Side-chain edits in a nanobody against serine-tRNA ligase

The target is serine-tRNA ligase, the enzyme that attaches serine to its tRNA; the sequence used here may be a single domain of it. The site is almost entirely helical, with aliphatic side chains lying among glutamates, arginines and a few small polar residues.

Target sequence: MGVVPDDVIKEKDEEIAKLIKEIGGLVAELRKVSEESQRLELINKITEKERDLRAVRQAKGRLCAVLPKVQKLW

Starting nanobody (VHH) sequence: ELQLVESGGGLVQAGGSLTVSCAASGFSVSLYAMHWSRQAPGKERELVATIHATGSTVYADTVKGRFTISRDNAKNTLYLQMNSLKPEDTAMYYCARHEAGPGYKAYWGQGTQVTVSG

Computed backbone of the complex, before any changes:
């Protein structure tokens, strides 16, 4: 029981780290590109990844909020 | 309700400095890509500087080395520090939040005017 919540939180942390790395790579690519349409395409890709990052962080936050409430009842 | 309110614009002499601010409400600036763009009369809007949710920054070639984008997450406020200003920097400056989806979209405020003379 307690191991399962820790594993799920670890999976969220790994997903967060992966998204941060992917965003960093796209930003580095954006800094190298001068052509406006290519820059806008990269900006859109980065923005989509940032949306995904917000979703994963939000999901992790909900898990952490539930866990403290359950422990507090004990 | 989502709001972006720019302020701090004004008249400044060439070579001078100015900081414009953007107070955000309805969302956290730390969670989104935020940018400053500008539009001079009769010209297309130009993306000036972006700060991504990771904290990474990107600048247009026209302002690189002179402008600095930053944010204060506690005040939920975005900043643009503009140094070594040129008459060509004269424009209405808008802050914006990037929006995911088909095509490029952003929410932006009503803007703050920066006028560089001399």
């Amino acid at each position: 029981m307690g191991v399962v919540p820790d594993d799920v939180i670890k999976e969220k942390d790994e997903e967060i780290a992966k998204l941060i790395k992917e965003i960093g790579g796209l930003v580095a690519e954006l800094r190298k590109v001068s052509e406006e349409s290519q820059r806008l395409e990269l900006i859109n890709k980065i923005t989509e990844k940032e949306r995904d990052l917000r979703a994963v962080r939000q999901a992790k936050g909900r898990l952490c909020a539930v866990l403290p409430k359950v422990q507090k009842l004990w | 309700e989502l709001q972006l309110v720019e302020s701090g614009g004004g008249l400044v002499q060439a070579g001078g400095s100015l900081t414009v601010s953007c107070a955000a409400s309805g969302f956290s600036v730390s969670l989104y890509a935020m940018h400053w763009s500008r539009q001079a009369p009769g010209k297309e809007r130009e993306l000036v500087a972006t700060i991504h949710a990771t904290g990474s920054t990107v600048y247009a070639d026209t302002v690189k080395g002179r402008f600095t984008i930053s944010r204060d997450n506690a005040k939920n406020t975005l900043y643009l520090q503009m140094n070594s200003l040129k008459p060509e920097d004269t424009a209405m400056y808008y802050c914006a939040r990037h929006e995911a989806g088909p095509g490029y979209k952003a929410y932006w405020g009503q803007g703050t005017q920066v006028t560089v003379s001399g």

Residues are numbered sequentially along each chain, not by an antibody scheme. All structures and all changes in binding are computed, and none is confirmed by experiment.

The starting nanobody is the first running best, and it has no reliably modelled position on the target. Design 1 makes the edit V58I, slightly enlarging a CDR2 side chain whose contacts are unknown. It scores below the start. Its placement is also uncertain, so contacts cannot explain the result.

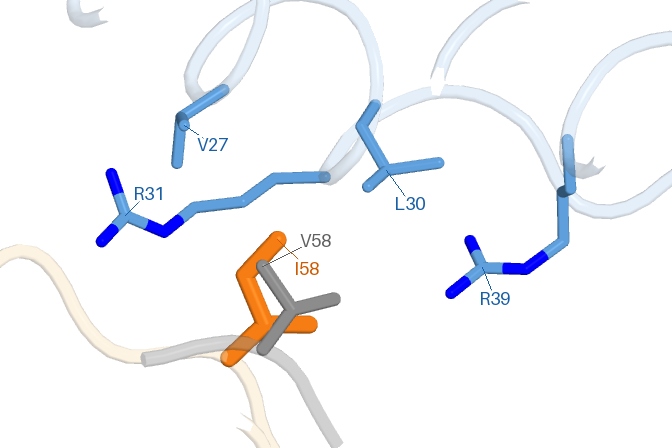
V58I near target V27, L30, R31 and R39, with the old side chain in gray, the new one in orange and target residues in blue. Here and below, any dashes link polar atoms that lie close in one sampled model; the discussion ignores those that don't recur across predictions.

Design 2, T54K, replaces a small polar CDR2 residue, likewise without known partners, with a long cationic one. The edit is expected to hurt, although no dependable structure shows why.

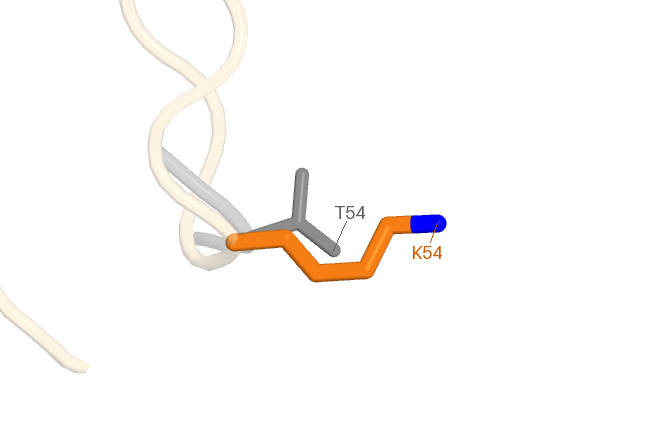
T54K, with the old binder laid onto the new pose and no target residue close enough to draw.

Design 3, S56H, exchanges another CDR2 hydroxyl for an imidazole ring. Predicted affinity is about unchanged and the binding mode stays unresolved. The start remains the running best.

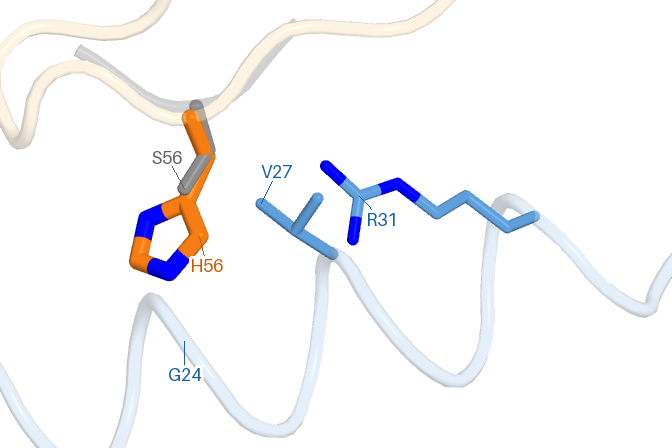
S56H near target G24, V27 and R31.

Design 4, T57Y+H98F, puts a tyrosine in CDR2 and a phenylalanine in CDR3. It scores above the start and becomes the running best. The complex now has a defined arrangement: binder Y57 makes a backbone hydrogen bond with target R31, and F98 rests against target I43. A nonpolar ring plausibly suits that isoleucine, but this comparison does not separate the two edits.

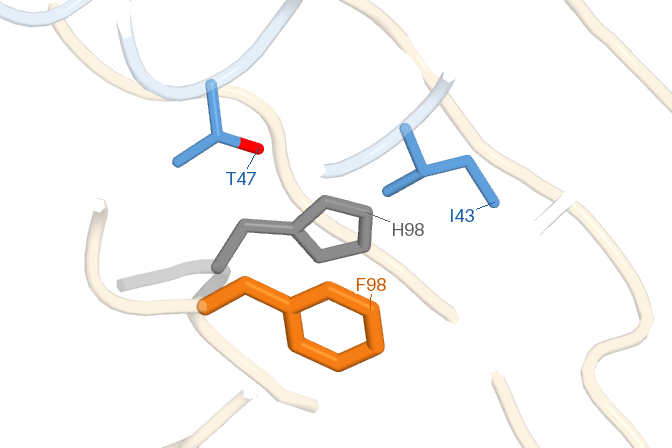
H98F beside target I43 and T47.

Design 5, S56I, changes a serine that lies against target V27. The result is a large predicted loss, and the nanobody can no longer be placed with confidence. Isoleucine would seem a natural partner for valine, so perhaps its branched side chain does not fit this version of CDR2.

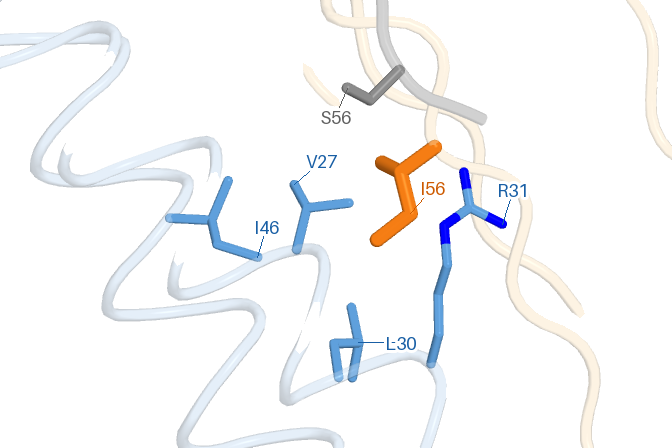
S56I near target V27, L30, R31 and I46.

Design 6, F98H, restores histidine at the contact with target I43 while keeping binder Y57. Predicted affinity decreases and the placement becomes uncertain again. This isolates a contribution from F98, probably because the more polar imidazole is a poorer match for an aliphatic surface.

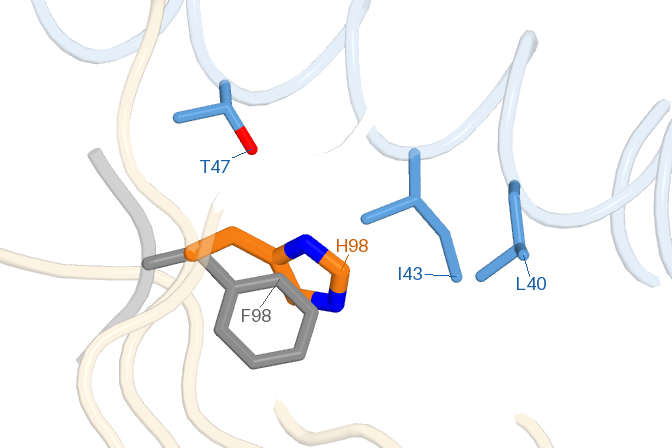
F98H near target L40, I43 and T47.

Design 7, A53Y, enlarges a CDR2 alanine that touches target E50 and makes a backbone hydrogen bond with it. The edit is predicted to be harmful. No reliable complex emerges; a bulky ring may keep the loop from approaching the glutamate.

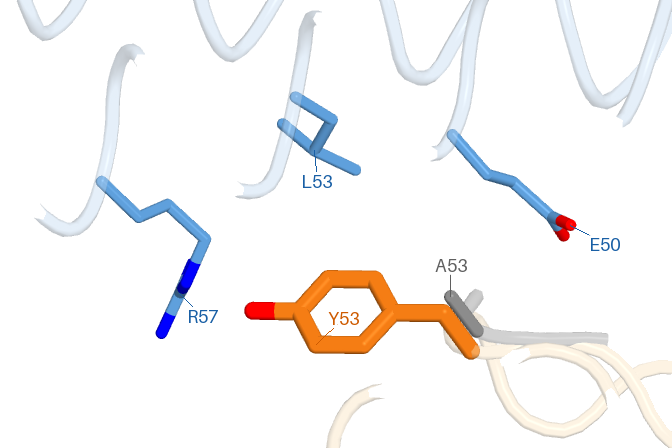
A53Y near target E50, L53 and R57.

Design 8, Y32A, removes a CDR1 ring that lies against target R54. It scores far below the running best, with no clear binding mode. Tyrosine offers arginine a broad, flat surface that a methyl group cannot, and it may also support the binder's own loops.

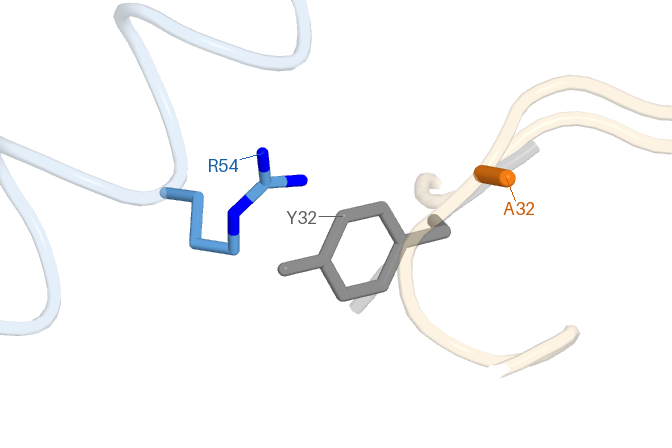
Y32A beside target R54.

Design 9, F98L, trades the ring on target I43 for an aliphatic side chain. This is a predicted loss, and the interface is poorly defined. Since both leucine and histidine fall short, the position seems to need the size and shape of phenylalanine as well as its hydrophobicity.

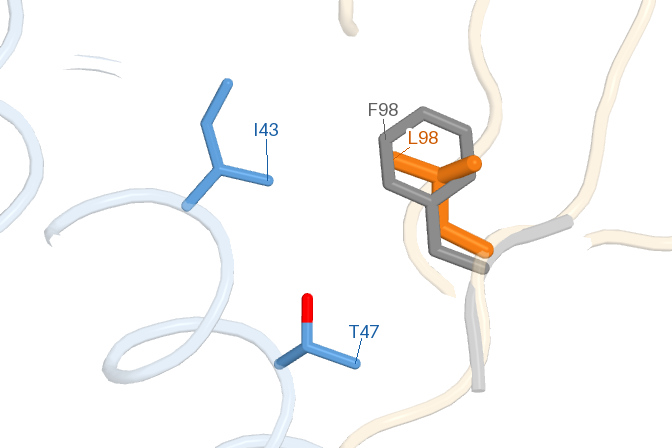
F98L beside target I43 and T47.

Design 10 combines H52F+S56I+Y57T in CDR2. Beforehand, binder H52 touches target V27 and I46 and hydrogen-bonds to E50, S56 touches V27, and Y57 has its backbone bond with R31. Predicted affinity increases greatly, and all three edits pass into the running best.

Binder F52 gives up the hydrogen bond but contacts target V27, L30, I46 and E50. I56 meets target V27, and T57 keeps the backbone bond, which evidently needs no tyrosine. Binder L31, A53 and T54 lose their packing against target R54, E50 and I23, respectively. Better coverage of the hydrophobic patch is a likely reason for the gain, although no single edit can take the credit. S56I alone is strongly unfavorable in design 5, so its effect appears to depend on its neighbors.

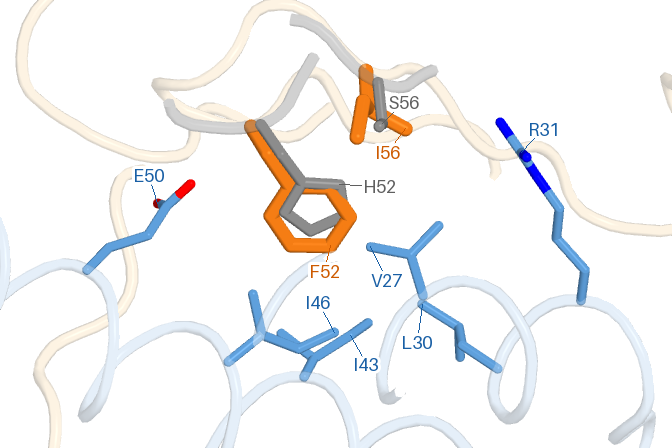
H52F+S56I among target V27, L30, R31, I43, I46 and E50.

Design 11, L31D, puts an acid at a CDR1 position that has a backbone hydrogen bond with target R54. It scores below the running best. D31 forms no salt bridge and only grazes the arginine. Binder T54 gains contacts with target E50, but Y32, F52 and A100 lose their packing against target R54, V27 and R51, respectively. The loops seem to shift without any reward from the opposite charge.

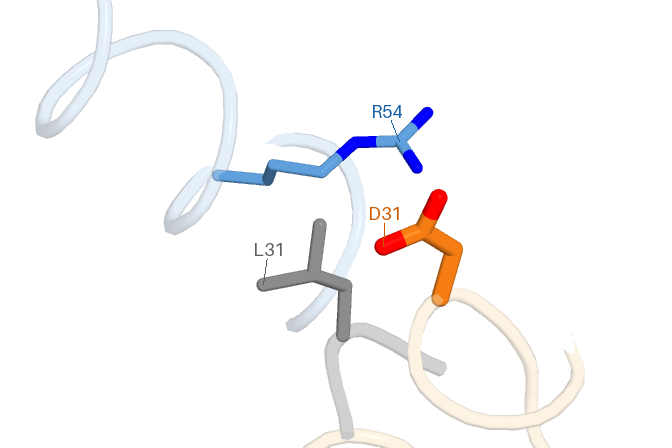
L31D beside target R54.

Design 12, L31N+A100R, changes the same leucine together with a CDR3 alanine nestled against target T47, E48 and R51. The pair is expected to hurt. Binder N31 keeps the backbone bond and rests against target R54, while R100 forms a salt bridge with target E48 but comes close to the positive R51. Binder G101 loses its backbone bond with target N44, and Y32 and F52 lose some packing. Repulsion and crowding may outweigh the salt bridge, though either edit could be responsible.

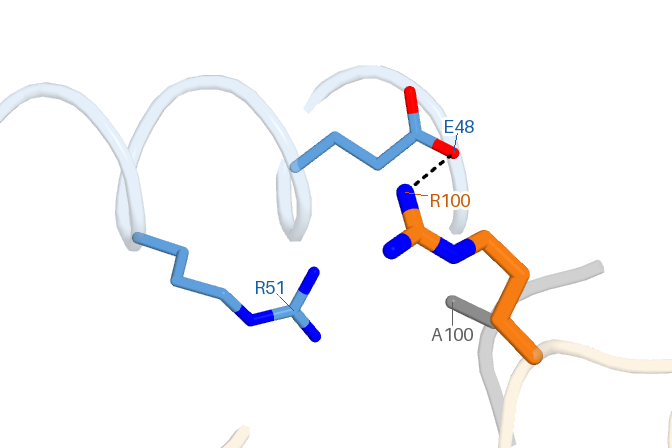
A100R near target E48 and R51, with the old binder laid onto the new pose.

Design 13, T57E+Y59E, adds two acids to CDR2, where T57 has the backbone bond with target R31 and Y59 only brushes target R39. Predicted affinity decreases. Both contacts persist, but neither glutamate forms a salt bridge, and some packing is lost, including that of binder V58 against target R31. The charges may pay a desolvation cost without finding partners.

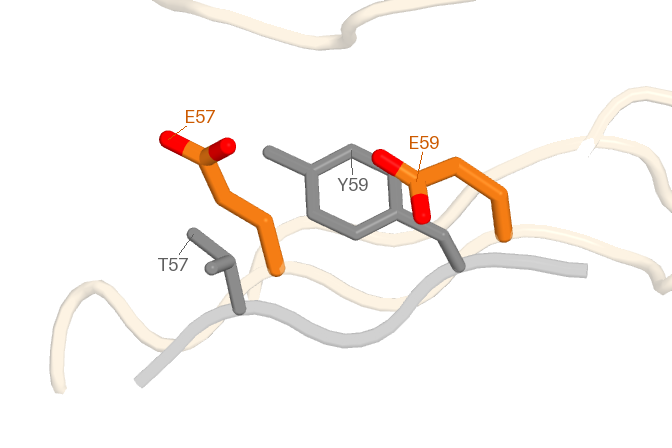
T57E+Y59E, with no target residue close enough to draw.

Design 14, Y32A+F52L, removes the ring on target R54 and the ring that spans target V27, L30, I46 and E50. The predicted loss is large. Binder A32 has no lasting contact, L52 reaches only target I46, and framework D61 loses its hydrogen bond to target S34. The smaller side chains probably leave the surface poorly covered. Because Y32A is already very costly in design 8, the share due to F52L is unclear.

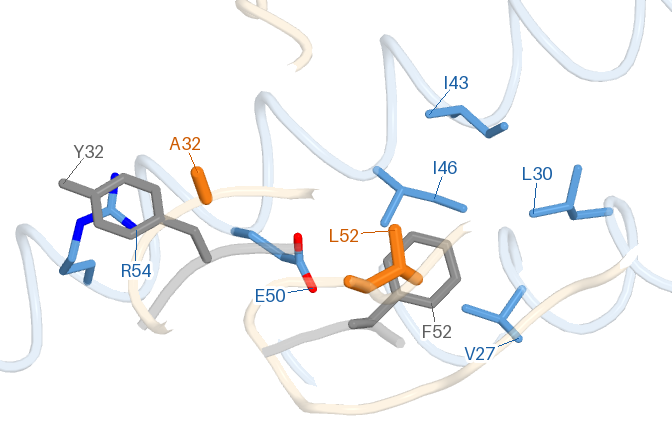
Y32A+F52L near target V27, L30, I43, I46, E50 and R54.

Design 15, A33T, adds a hydroxyl and a methyl group to a CDR1 residue that scarcely reaches target E50. The edit is predicted to be helpful and joins the running best. T33 both hydrogen-bonds to target T47 and packs against it. Binder T54 gains a hydrogen bond and packing with target E50, and F98 reaches target N44, while Y32, F52 and A100 lose contact with target R54, V27 and E48, respectively. The T54 contacts also appear in lower-scoring designs, so the new pairing of threonines is the likelier explanation.

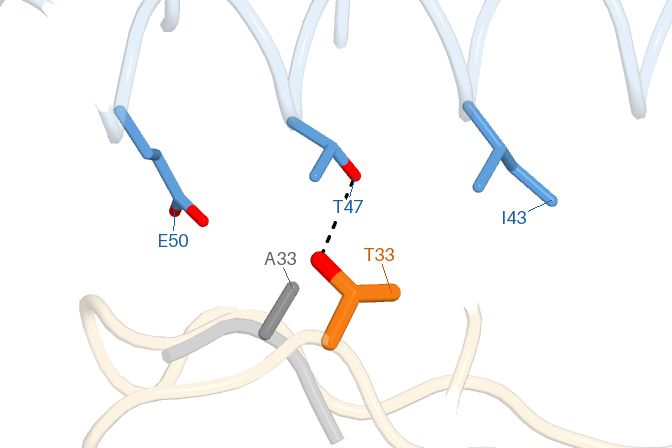
A33T near target I43, T47 and E50.

Design 16, A100P+K105A, changes two CDR3 residues: A100 touches target T47, and K105 has no persistent partner. The pair is predicted to be harmless but brings no clear gain, so it is not carried forward. P100 keeps the same contact and A105 makes none, consistent with a largely undisturbed interface.

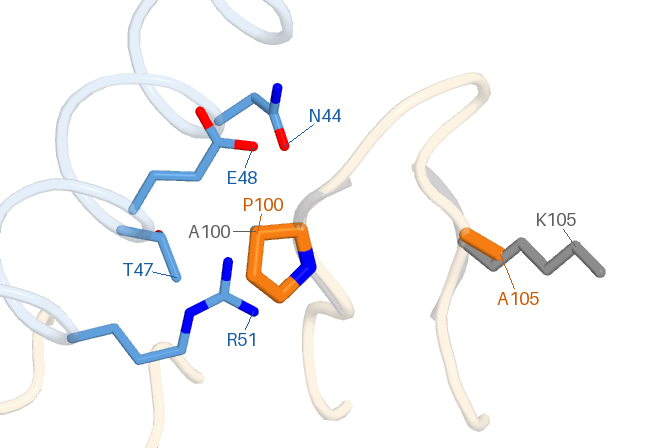
A100P+K105A near target N44, T47, E48 and R51.

The best overall is design 15, which differs from the start by A33T+H52F+S56I+H98F. It scores far above the start, and its interface is modelled with moderate confidence.

Final sequence: ELQLVESGGGLVQAGGSLTVSCAASGFSVSLYTMHWSRQAPGKERELVATIFATGITVYADTVKGRFTISRDNAKNTLYLQMNSLKPEDTAMYYCARFEAGPGYKAYWGQGTQVTVSG

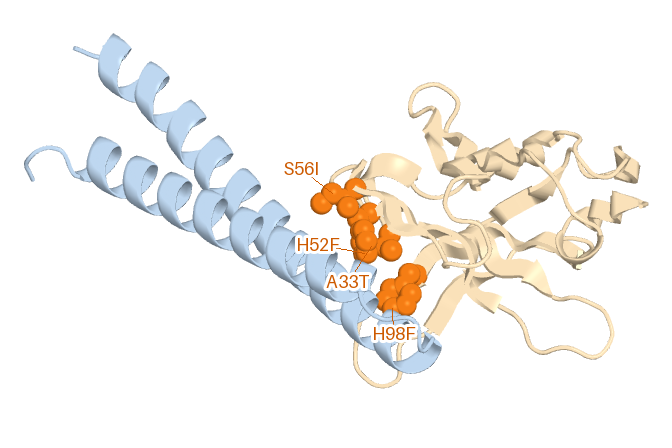
The whole final complex, with the target in pale blue, the binder in pale orange and side chains that differ from the start as orange spheres.

Against this target, the predictions favor nonpolar rings on the aliphatic face of the helices: binder F98 on target I43, where histidine and leucine both do worse, and binder F52 across target L30, I43 and I46. Binder I56 covers target V27, but is favored only in company with F52 and T57. Beside this patch, small hydroxyl-bearing residues supply hydrogen bonds, from binder T33 to target T47 and from binder T54 to target E50. Binder V58 adds packing on target L30 and R31, as does the untested Y104 on target L40, E41 and N44, and backbone hydrogen bonds surround these contacts.

The predictions also favor keeping binder positions 53 and 100 compact and retaining Y32, although its contact with target R54 is absent from the final model. They argue against trimming the aromatic residues at binder positions 32, 52 and 98, and against adding charges merely because opposite charges lie nearby. Despite the many arginines and glutamates at this site, every design that introduces an aspartate, glutamate, lysine or arginine has lower predicted affinity.